# A minibinder on the helices of UPF0122 protein DEO95_12115

The surface this binder covers is mostly helical, with a patch of tyrosines and leucines near the start of the target chain and a stretch rich in leucine and lysine further along. The target is UPF0122 protein DEO95_12115 from Eubacteriales, and the binder is a 76-residue minibinder.

Target sequence: MSKNFQVSELLDYYGALLTDKQRETVEFYYNDDLSLGEIAENTGISRQGVRDSIKRSEAVLFEAEEKLGLLQKSKELQERLDTIRKYIDVIDNLNIRRYRSNDINESIKIILAELEKLKEM

Starting binder: SVEGMLPPLRRLAPFMSAAEKERVLEYIADKADGGGISPEHQAAIDAVIASGSDQRFDDLAERLLEKVQAVLRAQQ

A model of the two together, with the target as the first chain:
């Protein structure tokens, strides 16, 4: 049985759009990696009811992302931060090898600290 | 899971345009009118969108680019 790991991320953004029962069932399936049968045992509903609940919850989550795009925006932000990090590493290596400027080193430290704050959010 | 979508919204709100914020608020209001979101969750989402720190990615990227360019010029 294949799983879309993106659904776990969508739950972080749009889980409030699900009922408590829908969210519980989807979290069992995607975050706890339970089978449909195990979820059915835990929840007291049939395997088909579990499957239907998961499919409805997925539809809600993907529709919200289609309309709002918050997960995509997060991925675009991360990509831009990674690119900035790449060029800072280049400058750091040049300074270590050739220029050995303390002013450049201090500027790099400040920029890296700001990048870490954004990534740790 | 306790706070639902609040942590990622707190992270993104400083980087959202006014139009993006309005789109989220309108979508959440529509879902609340249909009973899909509790009034408590709607209020929490609205508060995060309204009260977020205004630290834009474009401002940070511009500052970082300026520092990078200054470093390169100083070594020429």
């Amino acid at each position: 049985m294949s799983k879309n790991f993106q659904v776990s991320e969508l739950l972080d953004y749009y889980g409030a759009l699900l009922t408590d029962k829908q969210r519980e069932t989807v979290e069992f399936y995607y975050n706890d990696d339970l089978s449909l049968g195990e979820i059915a045992e835990n929840t007291g509903i049939s395997r088909q009811g579990v499957r239907d609940s998961i499919k409805r919850s997925e539809a809600v989550l993907f529709e919200a992302e289609e309309k709002l795009g918050l997960l995509q925006k997060s991925k675009e932000l991360q990509e831009r931060l990674d690119t900035i990090r790449k060029y800072i590493d280049v400058i750091d290596n040049l300074n270590i090898r050739r220029y050995r400027s303390n002013d450049i080193n201090e500027s790099i430290k400040i920029i890296l600290a700001e990048l870490e704050k954004l990534k740790e959010m | 899971s306790v706070e639902g979508m609040l942590p990622p919204l707190r992270r993104l709100a400083p980087f959202m345009s006014a139009a993006e914020k309005e789109r989220v608020l309108e979508y959440i209001a529509d879902k609340a009118d249909g009973g899909g979101i509790s009034p408590e969750h709607q209020a929490a989402i609205d508060a995060v969108i309204a009260s977020g720190s205004d630290q834009r990615f474009d401002d940070l990227a511009e500052r970082l680019l300026e520092k990078v360019q200054a470093v390169l010029r100083a070594q020429q």

All structures and outcomes here come from computation, and none from an assay. Each mutant is built on the incumbent, the best design so far, and compared with it. Changes always refer to binder positions.

## Helix 2 and its neighbours

Does the p.Arg23Ile/p.Ile28Val mutant gain or lose predicted affinity relative to the starting design? It is predicted to gain, and becomes the incumbent. Both positions lie in helix 2. Residue 23 only grazes target Lys67 and Leu68 before and after, and residue 28 has no lasting contact. Some contacts elsewhere disappear, including the salt bridge from binder Lys31 to target Glu63. Removing a positive charge near target Lys67 may help, but this pair cannot separate the two changes.

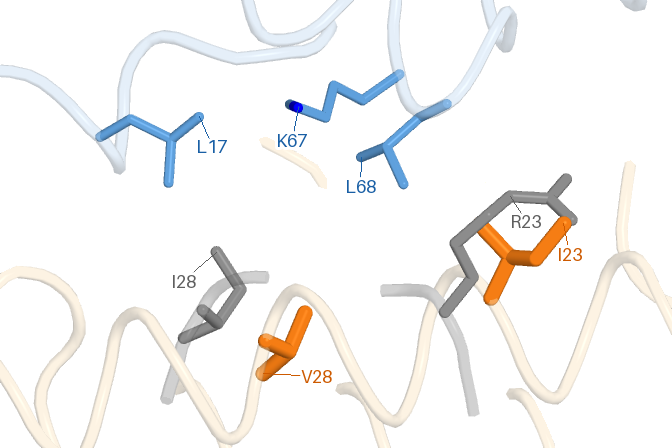
The p.Arg23Ile/p.Ile28Val changes with target Leu17, Lys67 and Leu68, showing old side chains in gray, new ones in orange and target residues in blue. Here and below, any dashes link polar atoms that lie close in one sampled model; the text goes by what most predictions agree on, which may be fewer bonds.

Is p.Ala18Lys expected to bind less well than the incumbent? Yes, weaker binding is predicted. Neither residue at this helix 2 position keeps hold of the target. Elsewhere, binder Ser1 gains a backbone hydrogen bond with target Ala16, while binder Arg11 loses its bond to the backbone of target Met121. Any effect seems indirect.

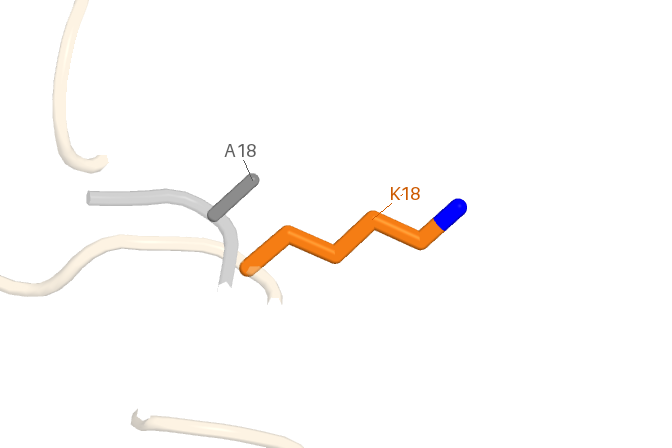
The p.Ala18Lys change, with no target residue near enough to draw.

Would swapping the incumbent for p.Glu20Asn improve our hit? No, a large setback is predicted. Binder Glu20, in helix 2, lies against target Lys73 and forms a salt bridge with it. The mutant cannot be placed reliably on the target. Asparagine is shorter and neutral, so the charge pairing is probably what it misses.

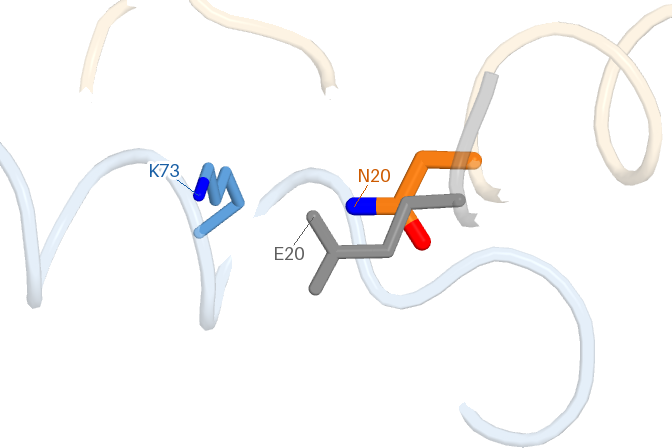
The p.Glu20Asn change beside target Lys73.

Does p.Tyr27Ile disrupt association with the target? Yes, severely, according to the prediction. Binder Tyr27 reaches from helix 2 to target Leu17, Ala64, Lys67 and Leu68 and hydrogen-bonds to Glu63. With isoleucine, no dependable complex emerges. A short, branched side chain presumably cannot cover the same surface, and it has no hydroxyl to offer.

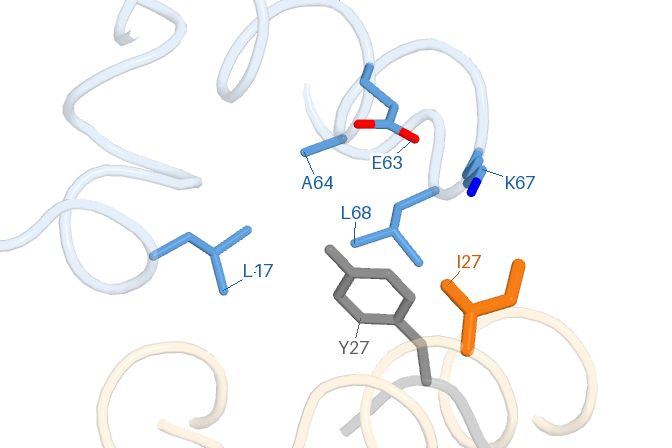
The p.Tyr27Ile change with target Leu17, Glu63, Ala64, Lys67 and Leu68.

Does p.Arg11Val/p.Glu20Ser/p.Leu72Glu retain less predicted affinity than the incumbent? Yes, it is expected to retain far less. In the incumbent, Arg11 of helix 1 hydrogen-bonds to target Tyr13 and the Met121 backbone, Glu20 pairs with target Lys73, and Leu72 of helix 4 brushes target Tyr99. The mutant's placement is uncertain. Losing Glu20 could suffice, judging by asparagine there, but the other changes may contribute.

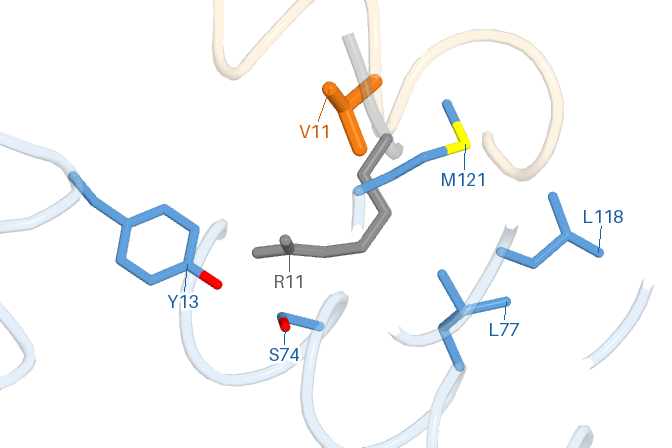
The p.Arg11Val change with target Tyr13, Ser74, Leu77, Leu118 and Met121.

## Positions at the margin of the interface

Does the p.Glu66Thr mutant gain or lose modelled affinity? It gains predicted affinity and takes over as the incumbent, keeping Ile23 and Val28. Position 66, in helix 4, has no persistent target contact with either side chain. Binder His41 newly rests against target Ala16, but the contacts do not show why removing this acid helps.

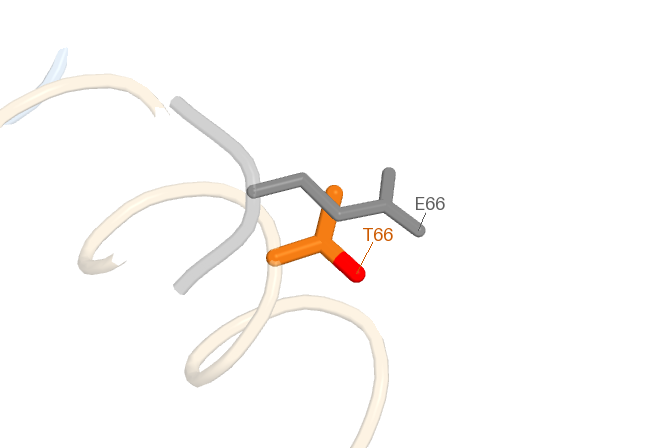
The p.Glu66Thr change, with the old binder overlaid on the new pose and no target residue in range.

Is p.Ile23Arg predicted to bind less well than the incumbent? Yes, much weaker binding is expected. This change restores the original residue near target Lys67 and Leu68, and the model no longer settles on a binding arrangement. Tested alone, position 23 thus matters despite its faint contact. Isoleucine plausibly suits the leucine and the lysine's hydrocarbon stem, whereas arginine brings a like charge.

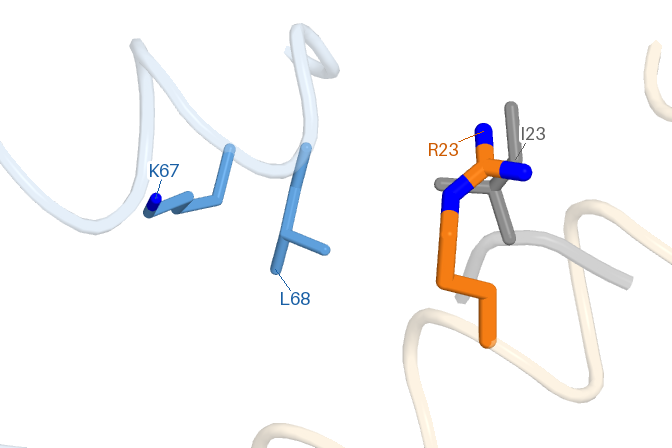
The p.Ile23Arg change near target Lys67 and Leu68.

Would swapping the incumbent for p.Ile23Arg/p.Gln76Glu improve our hit? No, the prediction is a setback. Binder Arg23 skims target Lys67 and Leu68 much as isoleucine does, and position 76, at the binder's tip, stays free of the target. Binder Leu12 loses target Lys73, and binder His41 loses target Ala16. The drop is milder than with arginine alone, for reasons the contacts leave open.

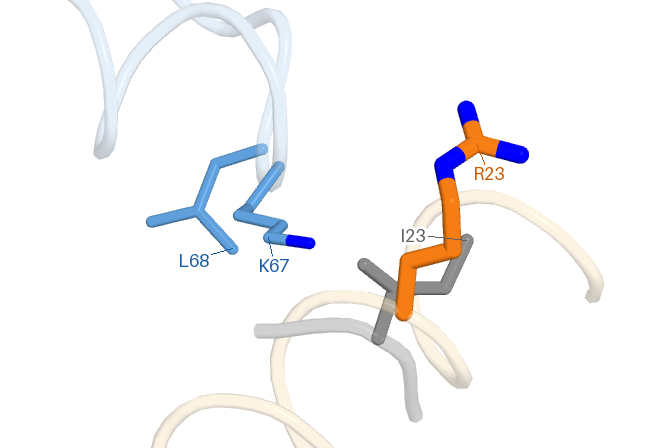
The p.Ile23Arg change from the double mutant, near target Lys67 and Leu68.

## The N-terminal loop and the target's tyrosine patch

Does p.Gly4Trp/p.His41Leu/p.Leu64Ile disrupt association? Yes, heavy disruption is predicted. Binder Gly4 lightly touches target Leu11 through Ala16 and Arg23, whereas tryptophan presses against Tyr14, Ala16 and Leu17. Position 41, in helix 3, loses target Ala16, and position 64, in helix 4, keeps target Ile111. Binder Met5 parts from target Tyr14, and binder Glu20 approaches the like-charged target Glu76. The added ring may displace the loop, though no change is isolated here.

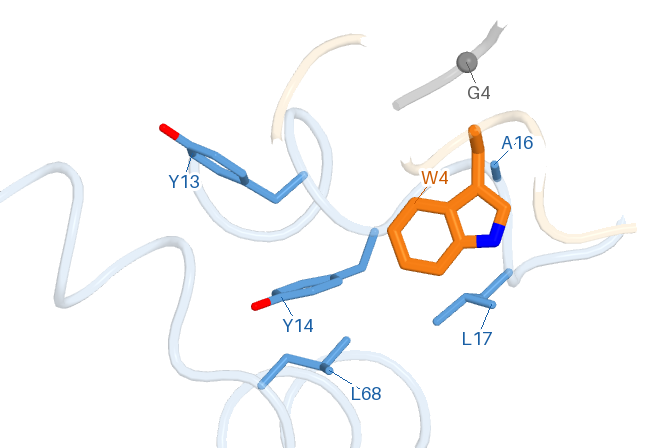
The p.Gly4Trp change with target Tyr13, Tyr14, Ala16, Leu17 and Leu68, the old binder overlaid on the new pose.

Does p.Val2Ile retain less predicted affinity than the incumbent? Yes, it is computed to retain less. Valine at this loop position has no regular contact, and the slightly larger isoleucine just reaches target Ala16 and Leu17. So small a difference does not explain the loss.

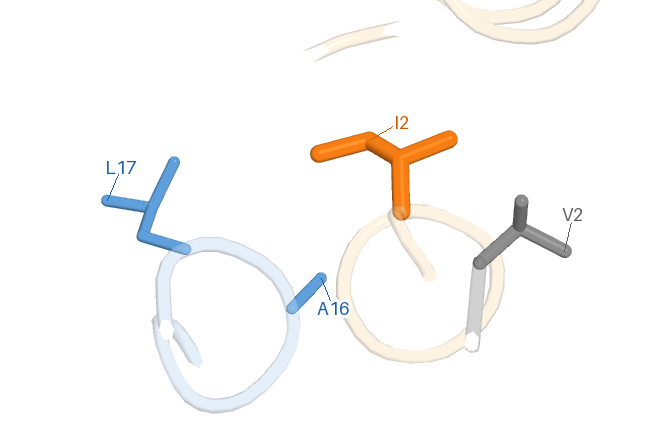
The p.Val2Ile change near target Ala16 and Leu17.

Does the p.Gly4Phe mutant gain or lose computed affinity? It is predicted to lose a great deal. Glycine's light contact along the target's tyrosine patch gives way to a complex too uncertain to interpret. With position 4 now changed alone, a likely explanation is that the loop needs glycine's small size or backbone freedom to lie close to the target.

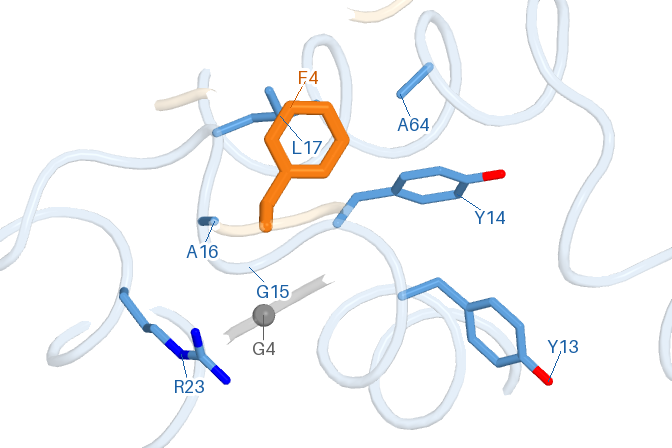
The p.Gly4Phe change, overlaid on the earlier design's pose, with target Tyr13 through Leu17, Arg23 and Ala64.

## Helix 4 and the target's C-terminal half

Is p.Phe57His expected to bind less well than the incumbent? Yes, a weaker interaction is predicted. In the incumbent, Phe57 sits against target Leu77 and Arg80. Histidine holds neither, and binder His41 also leaves target Ala16. A smaller, more polar ring probably suits this nonpolar contact less well.

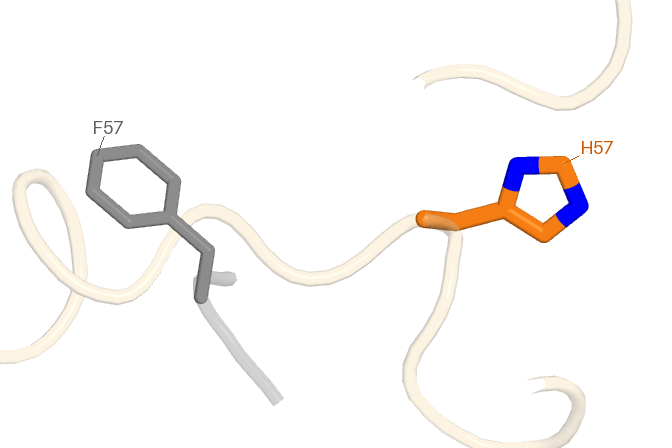
The p.Phe57His change, with the old binder overlaid on the new pose and no target residue close by.

Would swapping the incumbent for p.Leu60Tyr improve our hit? No, the model predicts a major setback. The incumbent's Leu60 nestles against target Glu114 and Leu118, while tyrosine finds no stable partner. Binder Leu12 and His41 also lose their contacts with target Lys73 and Ala16, respectively. The longer, rigid ring may not fit where leucine does.

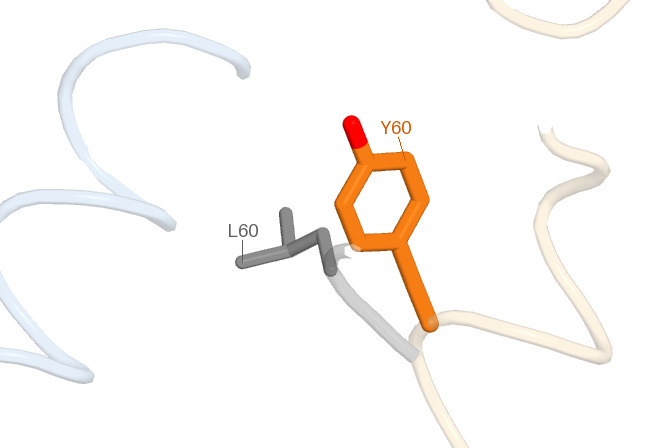
The p.Leu60Tyr change, with the old binder overlaid on the new pose and no target residue within drawing distance.

## Across the face from target Tyr14 to Lys73

Does p.Ala19Glu/p.Tyr27Phe/p.Gln76Glu disrupt association? Yes, the computed association is weaker. Positions 19 and 76 stay off the target. Phe27 keeps target Leu17, Lys67 and Leu68 but gives up Ala64 and the hydrogen bond to Glu63, and binder His41 loses target Ala16. The milder drop than with isoleucine suggests that the ring does much of the work. The hydroxyl may add to it, but the new glutamates could also be responsible for the loss.

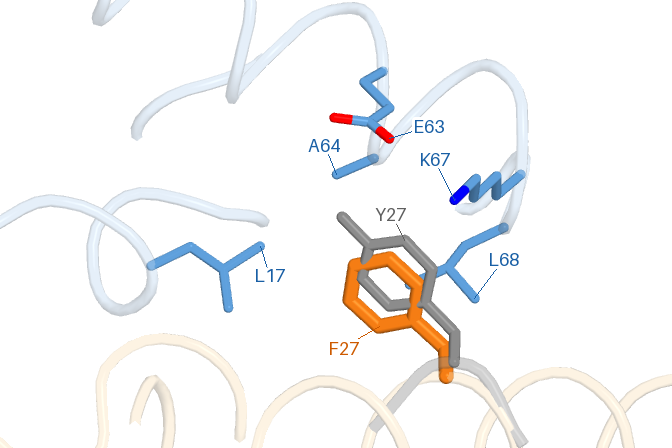
The p.Tyr27Phe change with target Leu17, Glu63, Ala64, Lys67 and Leu68.

Does p.Val2Ile/p.Ala18Lys/p.Glu26Arg retain less modelled affinity than the incumbent? No, it is predicted to hold far more, and it becomes the incumbent, with Ile23, Val28 and Thr66 carried forward. Ile2 only brushes target Ala16, and positions 18 and 26 in helix 2 have no sustained contact before or after. The binder shifts, however, and its Gly4 now forms backbone-to-backbone hydrogen bonds with target Tyr14, Gly15 and Ala16. Binder Tyr27 and Ile37 release target Leu17, and binder Leu12 releases target Lys73.

The new backbone pairing plausibly underlies the gain. Ile2 and Lys18 each fare worse when introduced singly into earlier incumbents, and Arg26 is never tested alone, so the credit belongs to the combination.

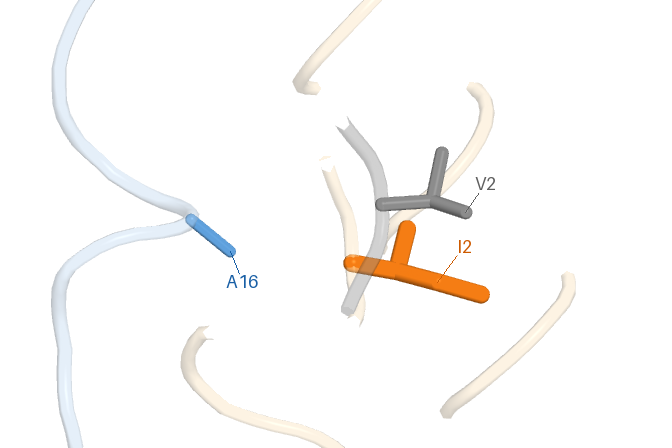
The p.Val2Ile change from the triple mutant, near target Ala16.

Does the p.Gly4Asn/p.Arg11Leu/p.Met16Glu mutant gain or lose computed affinity? It loses heavily in the prediction. The binder moves, and Asn4 makes none of glycine's backbone bonds. Binder Leu11 lacks arginine's hold on target Met121, and Glu16, in the loop after helix 1, trades methionine's contact with target Lys73 for a glancing one with Leu70. Binder Phe15 and Tyr27 also lose their hydrogen bonds to target Lys73 and Glu63. The result fits a need for glycine at position 4, though the blame cannot be divided.

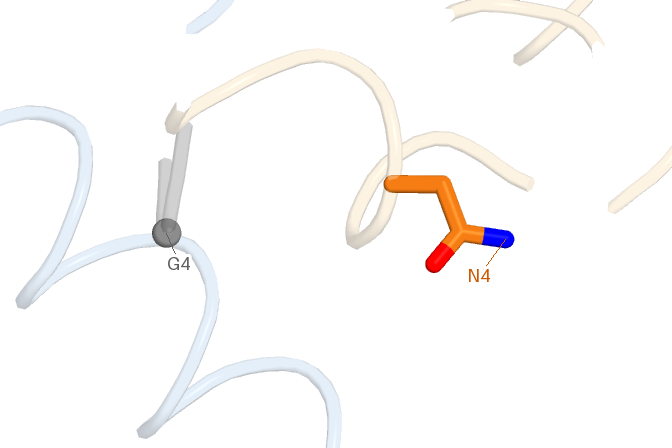
The p.Gly4Asn change, with the old binder overlaid on the new pose and no target residue near enough to show.

Is p.Pro8Ala/p.Met16Gln/p.Glu20Arg predicted to bind less well than the incumbent? Yes, poorer binding is expected. Ala8 keeps proline's contact with target Tyr13, but Gln16 only skirts target Leu70 and Lys73. Arg20 gives up the salt bridge with target Lys73 and hydrogen-bonds to the backbone of target Leu68 instead, which may partly compensate. Binder Leu12 regains target Lys73 and binder Gln76 meets target Asp20, yet the Gly4 backbone bonds vanish. The loop's pairing therefore seems sensitive to changes elsewhere.

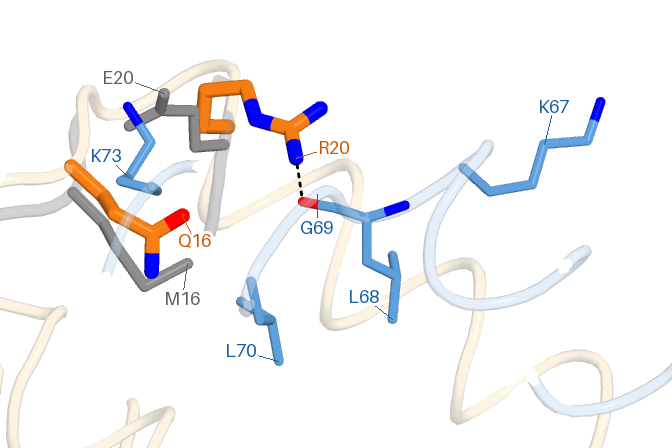
The p.Glu20Arg and p.Met16Gln changes with target Lys67, Leu68, Gly69, Leu70 and Lys73.

Would swapping the incumbent for p.Met16Asp/p.Gln69Val improve our hit? No, a steep decline is predicted. In the incumbent, Met16 leans on target Lys73, and Gln69 of helix 4 hydrogen-bonds to the backbone of target Ala16 and Leu18. The mutant yields no trustworthy placement. Aspartate lacks methionine's long nonpolar chain and valine lacks glutamine's amide, so either change could be responsible.

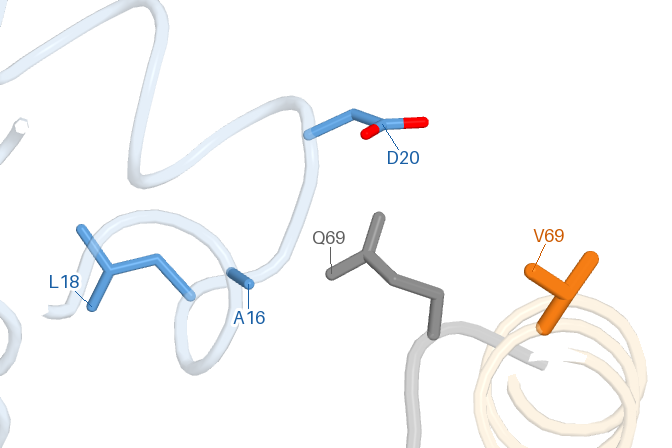
The p.Gln69Val change, overlaid on the earlier design's pose, with target Ala16, Leu18 and Asp20.

## What the target asks of a binder

The best design overall is p.Val2Ile/p.Ala18Lys/p.Arg23Ile/p.Glu26Arg/p.Ile28Val/p.Glu66Thr. It is predicted to bind far better than the starting design, with a confidently modelled interface.

Final binder: SIEGMLPPLRRLAPFMSKAEKEIVLRYVADKADGGGISPEHQAAIDAVIASGSDQRFDDLAERLLTKVQAVLRAQQ

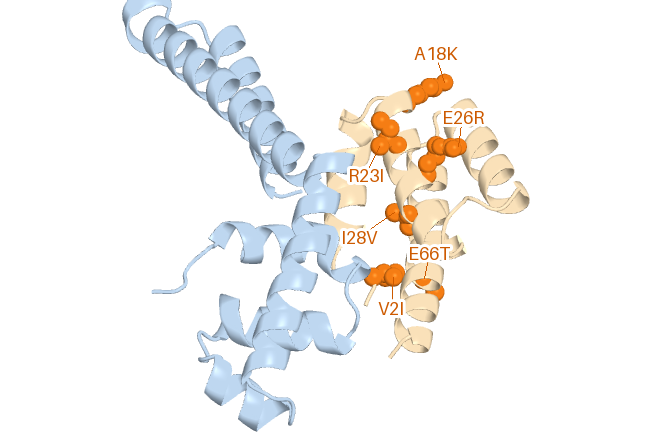
The whole final complex, with the target pale blue, the binder pale orange and side chains that differ from the start as orange spheres.

The predictions favor glycine at binder position 4, where the backbone pairs with target Tyr14 through Ala16. They favor an acid at 20 for target Lys73, and tyrosine at 27 to cover target Ala64, Lys67 and Leu68 while bonding to Glu63. Near that lysine and leucine, isoleucine at 23 is preferred to arginine.

Nonpolar binder residues Met5, Pro8, Leu9, Leu12, Phe15 and Met16 cover the target's tyrosine patch and its helix from Leu70 to Leu77. Binder Arg11 and Gln69 supply hydrogen bonds to the target backbone, though they, like Met16, are only changed alongside other residues. At the end of helix 4, binder Leu72 lies against target Leu17 through Thr19, and binder Arg73 pairs with target Asp20. Binder Phe57 and Leu60 outperform histidine and tyrosine in the earlier pose, but are not among the final design's main contacts.

The predictions argue against bulk at position 4, removing the acid at 20 and losing the ring at 27. They also caution against ignoring positions with little target contact, since every change carried forward lies at such a position.